Designing an antibody Fv against a cupin domain

A methionine, set on a strand just ahead of a loop proline, is the most distinctive residue of the site considered here. The target is a cupin type-2 domain-containing protein from an Acidobacteriota bacterium.

Target sequence: MTVNMFDELMEKEQMPGFKGRFVHTDRMTIVRWDIAEGAVLPEHSHSQEQITTILSGEFEMVIDGQPHQMVEGSVAVIPSNTVHKGRALTACRAFDVWSPVRDDYQ

Starting antibody Fv: VH: QVQLQQSGGGSVKPGGSLKLSCSASGFSITSYYMSWVRQTPEKRLEWVASMFSDRAPDYPDTVKGRFTISRDTVKNIVYLQMSSLRSEDTAMYYCVRYELGSAYWGQGTTVTVSS VL: DVLLTQTPLSLPVSLGEQASISCRSSQSIPKVFGGYYLEWYLQKPGQSPKLLIYKASDRASGVPDRFSGSGSGTDFTLKISRVEAEDLGIYYCFQGLYLPYTFGGGTKLEIK

Every structure here is a prediction, and every binding outcome is inferred from those structures without any measurement. Binder residues carry the prefix H: (heavy chain) or L: (light chain) and are numbered sequentially along each chain; target residues have no prefix. Each step mutates the current lead, the best design so far, and is compared with it.

Step 1. Problem: What does L:F33->V, in CDR-L1, do to the starting design? Solution: It is predicted to weaken binding greatly. The phenylalanine rests against M15, L41, P42 and H44, whereas the valine variant cannot be placed reliably on the target. Valine is also hydrophobic, but is probably too short to span this patch.

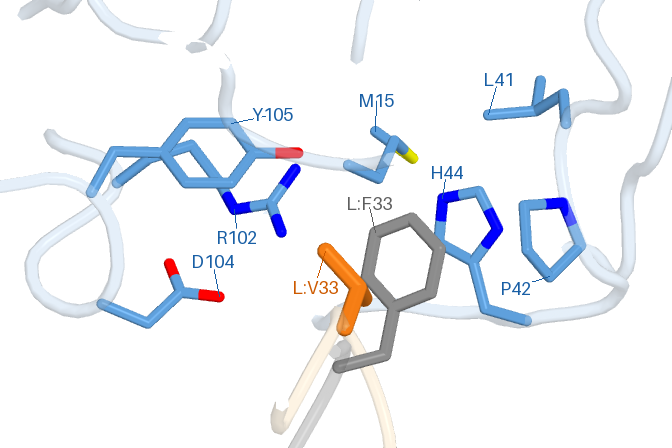
L:F33->V, overlaid on the earlier pose near M15, L41, P42 and H44, with the old side chain gray, the new one orange and target residues blue. These views use one predicted model apiece and draw its polar contacts as dashes; some don't hold up in repeat predictions, and the text doesn't count them.

Step 2. Problem: How do H:Y33->R in CDR-H1 and L:Y101->Q in CDR-L3 fare together? Solution: The calculation strongly disfavors the pair. H:Y33 lies against K85 and L:Y101 grazes V40; without them, no dependable binding position emerges. An arginine near K85 and R87 may be repelled, but the two mutations cannot be judged separately.

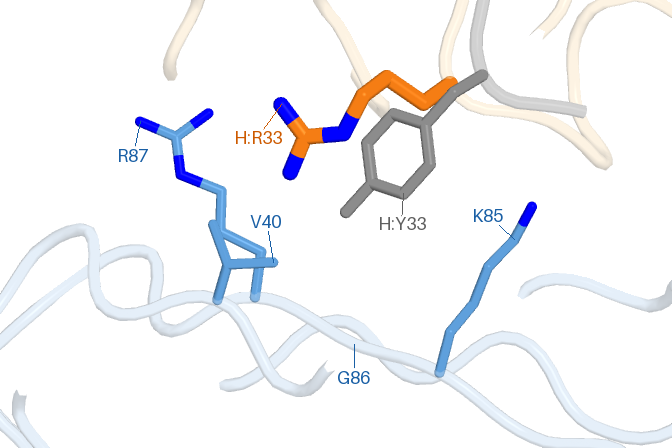
H:Y33->R with V40, K85, G86 and R87.

Step 3. Problem: What follows from L:V32->G in CDR-L1? Solution: The variant is a much poorer predicted binder. Valine makes a nonpolar contact with M15, and with glycine the model of the complex becomes uncertain. Removing the side chain probably uncovers the methionine and may loosen the loop that carries L:F33.

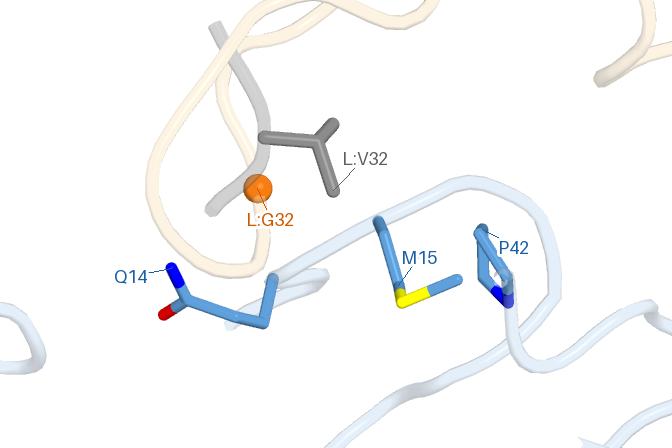
L:V32->G with Q14, M15 and P42.

Step 4. Problem: What is the effect of L:L99->Q in CDR-L3? Solution: The modelled interface deteriorates. Leucine only brushes G38, V40 and R87, yet the glutamine variant has no trustworthy placement. Such light contacts do not explain the loss, although the leucine may help support its own loop.

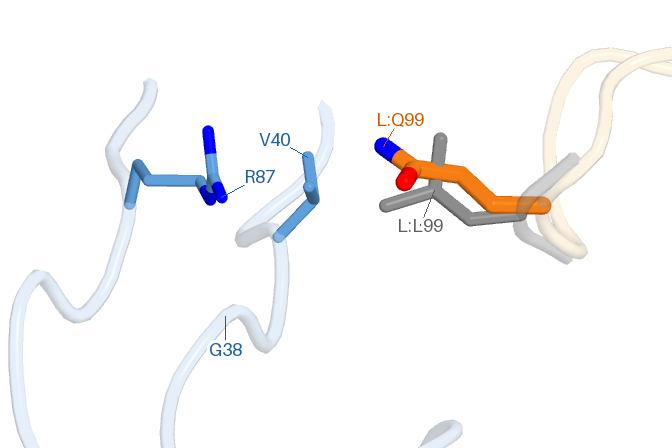
L:L99->Q with G38, V40 and R87.

Step 5. Problem: How does L:L97->P, in the same loop, compare with the current lead? Solution: It is far inferior by the computed score. Leucine sits against the ring of P16, while the proline variant finds no convincing fit. Proline has less reach and restricts the backbone, either of which could undo that contact.

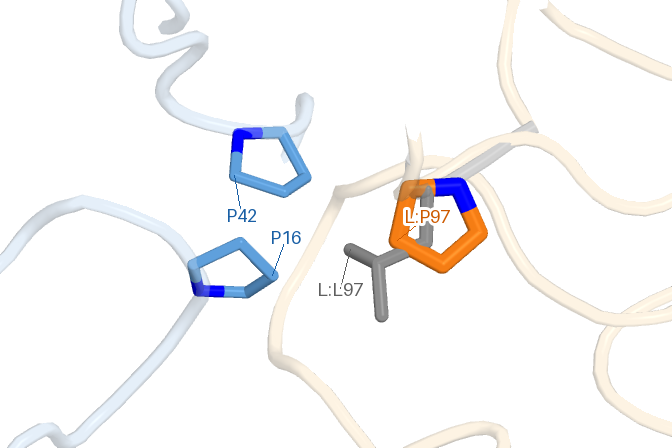
L:L97->P, overlaid on the earlier pose, with P16 and P42.

Step 6. Problem: What happens with L:L97->W instead? Solution: This is predicted to weaken binding sharply. The leucine contact with P16 again gives way to an uncertain complex. Since both a compact ring and a bulky one fare badly, the position seems to depend on leucine's size and shape as well as its nonpolar character.

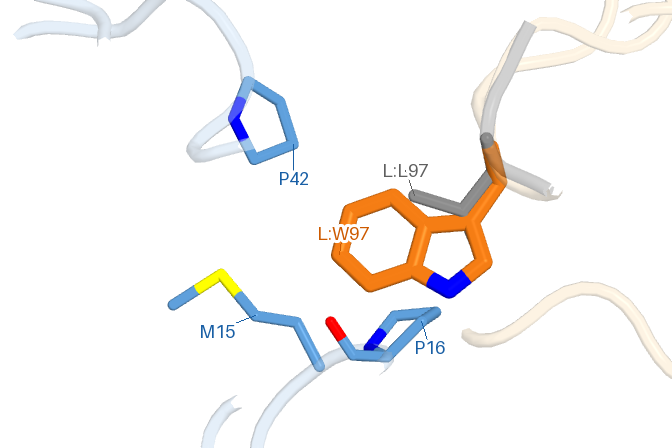
L:L97->W, overlaid on the earlier pose, with M15, P16 and P42.

Step 7. Problem: What does adding a hydroxyl through L:F33->Y do? Solution: The modelled interface deteriorates severely. Tyrosine keeps the kind of ring that covers M15, L41, P42 and H44, but the variant cannot be positioned with confidence. The hydroxyl may crowd the patch or be buried without a suitable partner.

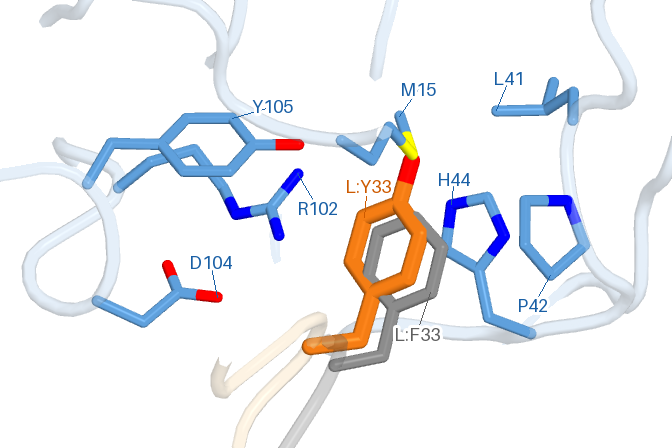
L:F33->Y with M15, L41, P42, H44 and Y105.

Step 8. Problem: How does L:G96->S in CDR-L3 fare? Solution: The calculation favors it. Neither glycine nor serine keeps a persistent contact with the target, so the contacts offer no explanation. Serine is less flexible and might steady the loop just before L:L97 and L:Y98, which both meet P16. This variant becomes the current lead.

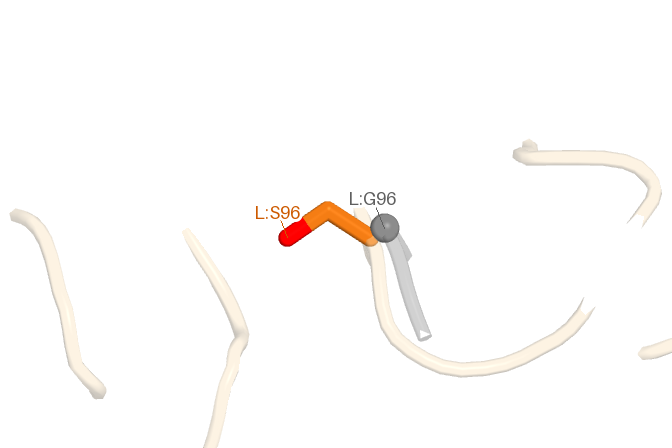
L:G96->S, with no target residue close enough to be drawn.

Step 9. Problem: With L:S96 in place, what does L:F33->W do? Solution: It gives a far poorer predicted binder. Where phenylalanine fits against M15, L41, P42 and H44, tryptophan leaves the complex without a reliable arrangement. The larger ring may be hard to accommodate in this design.

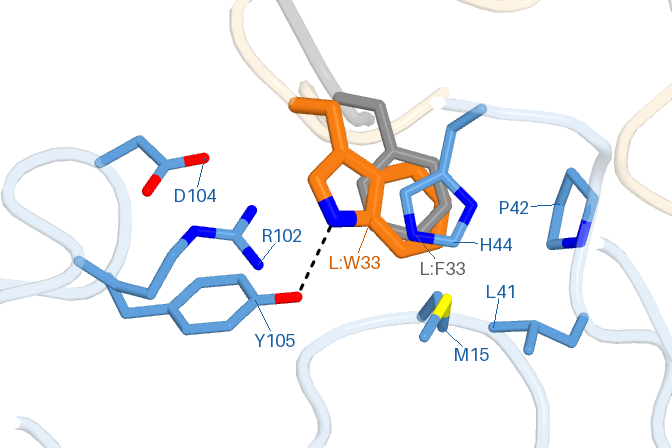
L:F33->W with M15, L41, P42, H44 and Y105.

Step 10. Problem: What comes of L:Y37->L in CDR-L1? Solution: The mutation is heavily disfavored by the calculation. Tyrosine both leans on P42 and hydrogen-bonds to the backbone of E43, whereas the leucine variant has no credible placement. Leucine lacks the flat ring and the hydroxyl, so either loss, or both, may be responsible.

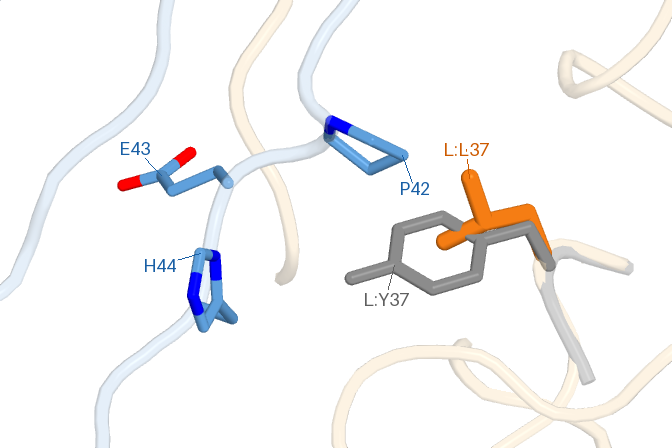
L:Y37->L, overlaid on the earlier pose, with P42, E43 and H44.

Step 11. Problem: How does L:Y98->E in CDR-L3 compare? Solution: It is inferior by the computed score. Tyrosine lies against P16, but glutamate hardly reaches it. Aromatic faces pair well with proline rings, and a charged carboxylate is probably a poor substitute on this nonpolar surface.

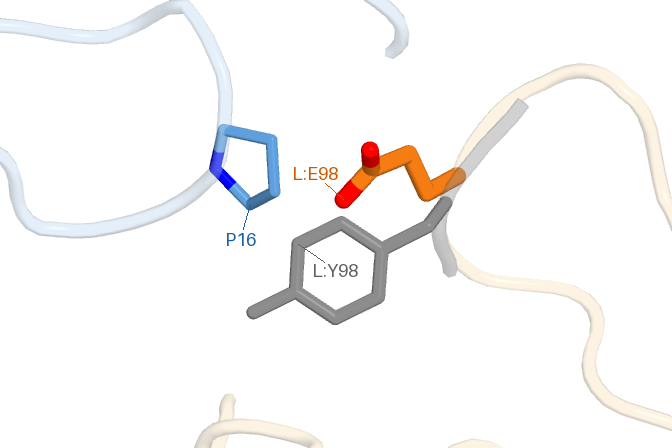
L:Y98->E with P16.

Step 12. Problem: What does H:T30->R in CDR-H1 do? Solution: Predicted binding stays about the same. Threonine and arginine both merely skim P67, which suggests a tolerant position at the rim. Elsewhere H:F52 loses its contact with R87, with little net effect. The current lead keeps its threonine.

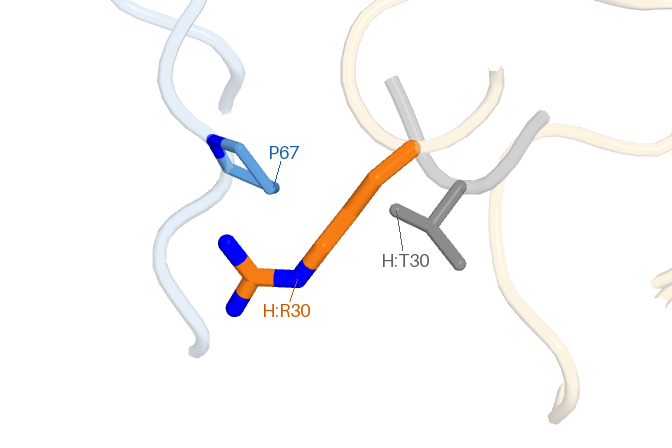
H:T30->R with P67.

Step 13. Problem: What happens when H:Y33->T and L:F33->W are made together? Solution: The modelled interface improves. In the current lead H:Y33 only grazes K85 and R87, whereas threonine hydrogen-bonds to K85. L:W33 retains the packing against M15, L41, P42 and H44 and adds a hydrogen bond to Y105, which phenylalanine's ring cannot make. The same tryptophan fares badly alone in step 9, so the smaller heavy-chain residue may let the Fv settle in a way that accommodates it. Threonine is never tested alone, and the gain belongs to the pair. Both mutations enter the current lead.

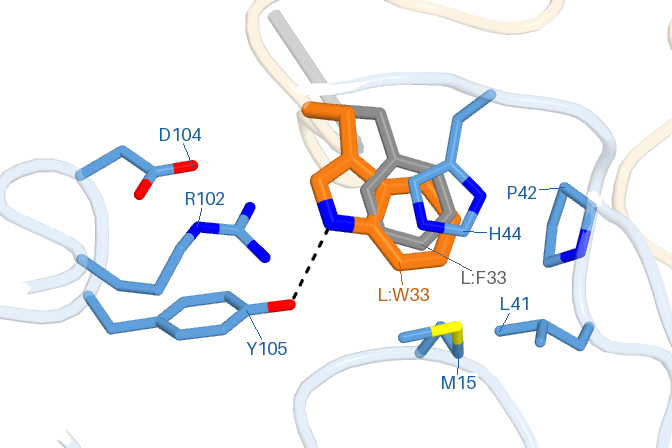
L:F33->W, one of this step's mutations, with M15, L41, P42, H44 and Y105.

Step 14. Problem: What is the effect of H:T33->E? Solution: It is predicted to weaken binding. Glutamate could in principle form a salt bridge with K85, but it makes only marginal contact, and threonine's hydrogen bond is gone. H:S31 also stops packing against G65. The length and geometry of the side chain seem to matter more here than opposite charge.

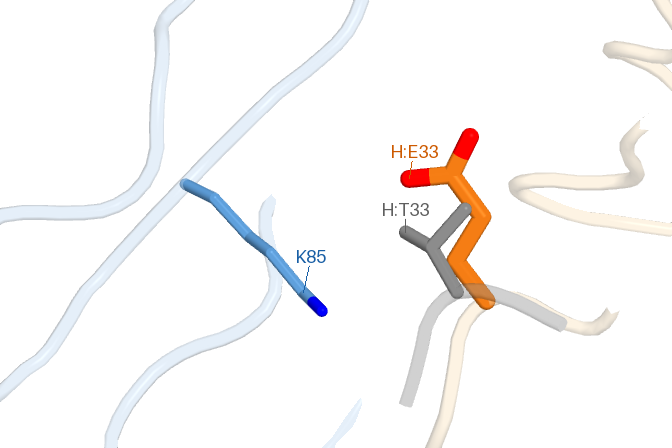
H:T33->E with K85.

Step 15. Problem: How does L:L99->T in CDR-L3 fare? Solution: The result is a much poorer predicted binder. Leucine has just glancing contact with V40 and R87, yet threonine leaves the binding position unresolved. As in step 4, the contacts explain little. Both replacements are more polar than leucine, which points to a possible need for nonpolar bulk.

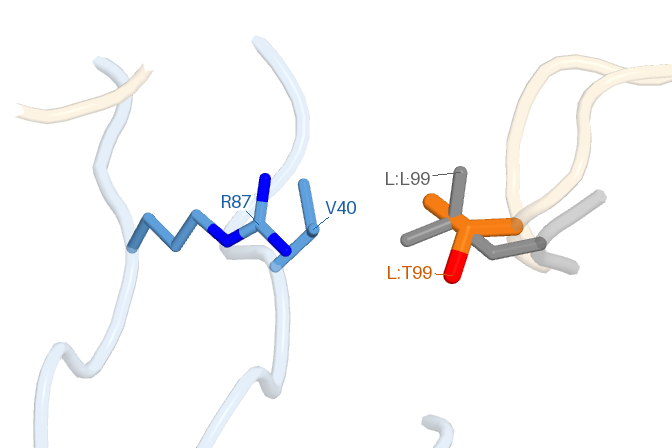
L:L99->T with V40 and R87.

Step 16. Problem: What do H:S31->N in CDR-H1 and L:V32->Y in CDR-L1 do in combination? Solution: The calculation disfavors them. Serine sits against G65 and hydrogen-bonds to its backbone, while asparagine only brushes G65, Q66 and P67. Tyrosine extends valine's contact with M15 to Q14 and P16 and hydrogen-bonds to the Q14 backbone. The heavy-chain loss may outweigh these new contacts, but neither mutation is tested alone.

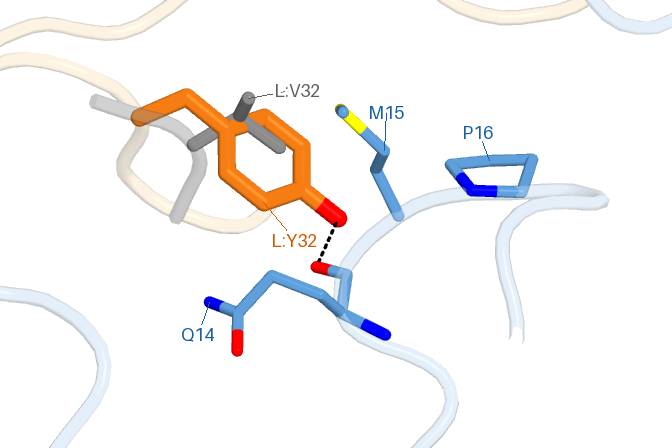
L:V32->Y with Q14, M15 and P16.

Step 17. Problem: How does H:E99->S in CDR-H3 compare with the current lead? Solution: It is superior by the computed score. The binder's glutamate lies close to the target's E43, putting negative charges side by side. Serine is neutral and scarcely meets E43, so the gain probably comes from relieving repulsion. The mutation is carried forward.

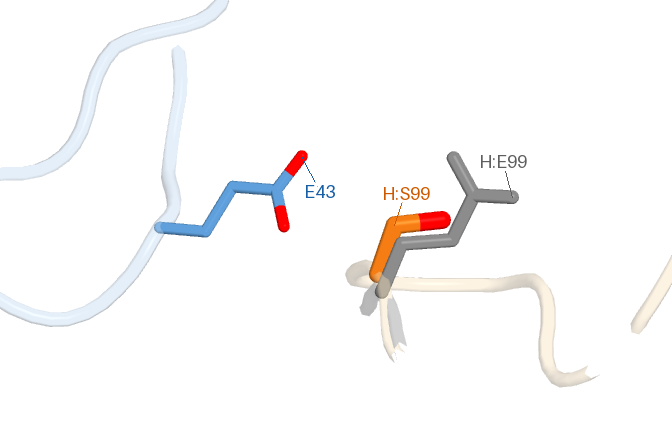
H:E99->S with E43.

The best design overall combines L:G96->S, H:Y33->T, L:F33->W and H:E99->S. It is a far better predicted binder than the starting Fv, and its interface is modelled with confidence.

Final sequence: VH: QVQLQQSGGGSVKPGGSLKLSCSASGFSITSYTMSWVRQTPEKRLEWVASMFSDRAPDYPDTVKGRFTISRDTVKNIVYLQMSSLRSEDTAMYYCVRYSLGSAYWGQGTTVTVSS VL: DVLLTQTPLSLPVSLGEQASISCRSSQSIPKVWGGYYLEWYLQKPGQSPKLLIYKASDRASGVPDRFSGSGSGTDFTLKISRVEAEDLGIYYCFQSLYLPYTFGGGTKLEIK

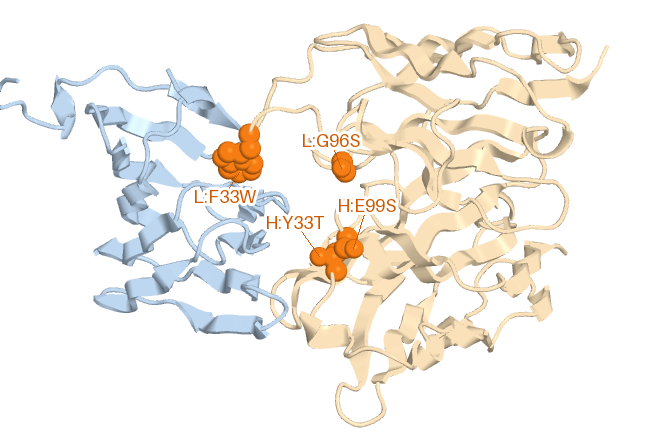
The whole final complex, with the target pale blue, the binder pale orange and the side chains that differ from the start as orange spheres.

On the light chain, the predictions favor close-fitting nonpolar and aromatic side chains. The patch of M15, L41, P42 and H44 takes phenylalanine at L:33, or tryptophan when H:T33 accompanies it. L:V32 covers M15, L:L97 and L:Y98 cover P16, and L:Y37 joins ring packing on P42 to a hydrogen bond with the E43 backbone. Serine at L:96 and leucine at L:99 are also preferred, despite little or no target contact.

On the heavy chain, the predictions favor small polar residues: H:T33 for K85, H:S99 beside E43 and, less certainly, H:S31 at the G65 backbone. The rest of the modelled interface is untested by mutation. H:F52 lies across E60, V62 and K85 to R87, H:A56 meets R87, H:S53 hydrogen-bonds to E60, and H:L100 makes a backbone hydrogen bond to E43. Salt bridges link H:R55 to E58 and H:D58 to R87.

The calculations argue against glutamate at H:33, H:99 or L:98, polar replacements at L:99, and proline or tryptophan at L:97. They also discourage shrinking L:V32, L:F33 or L:Y37, and placing tyrosine at L:33. Even a residue that belongs to the best design, such as L:W33, may be favored only with the appropriate partner on the other chain.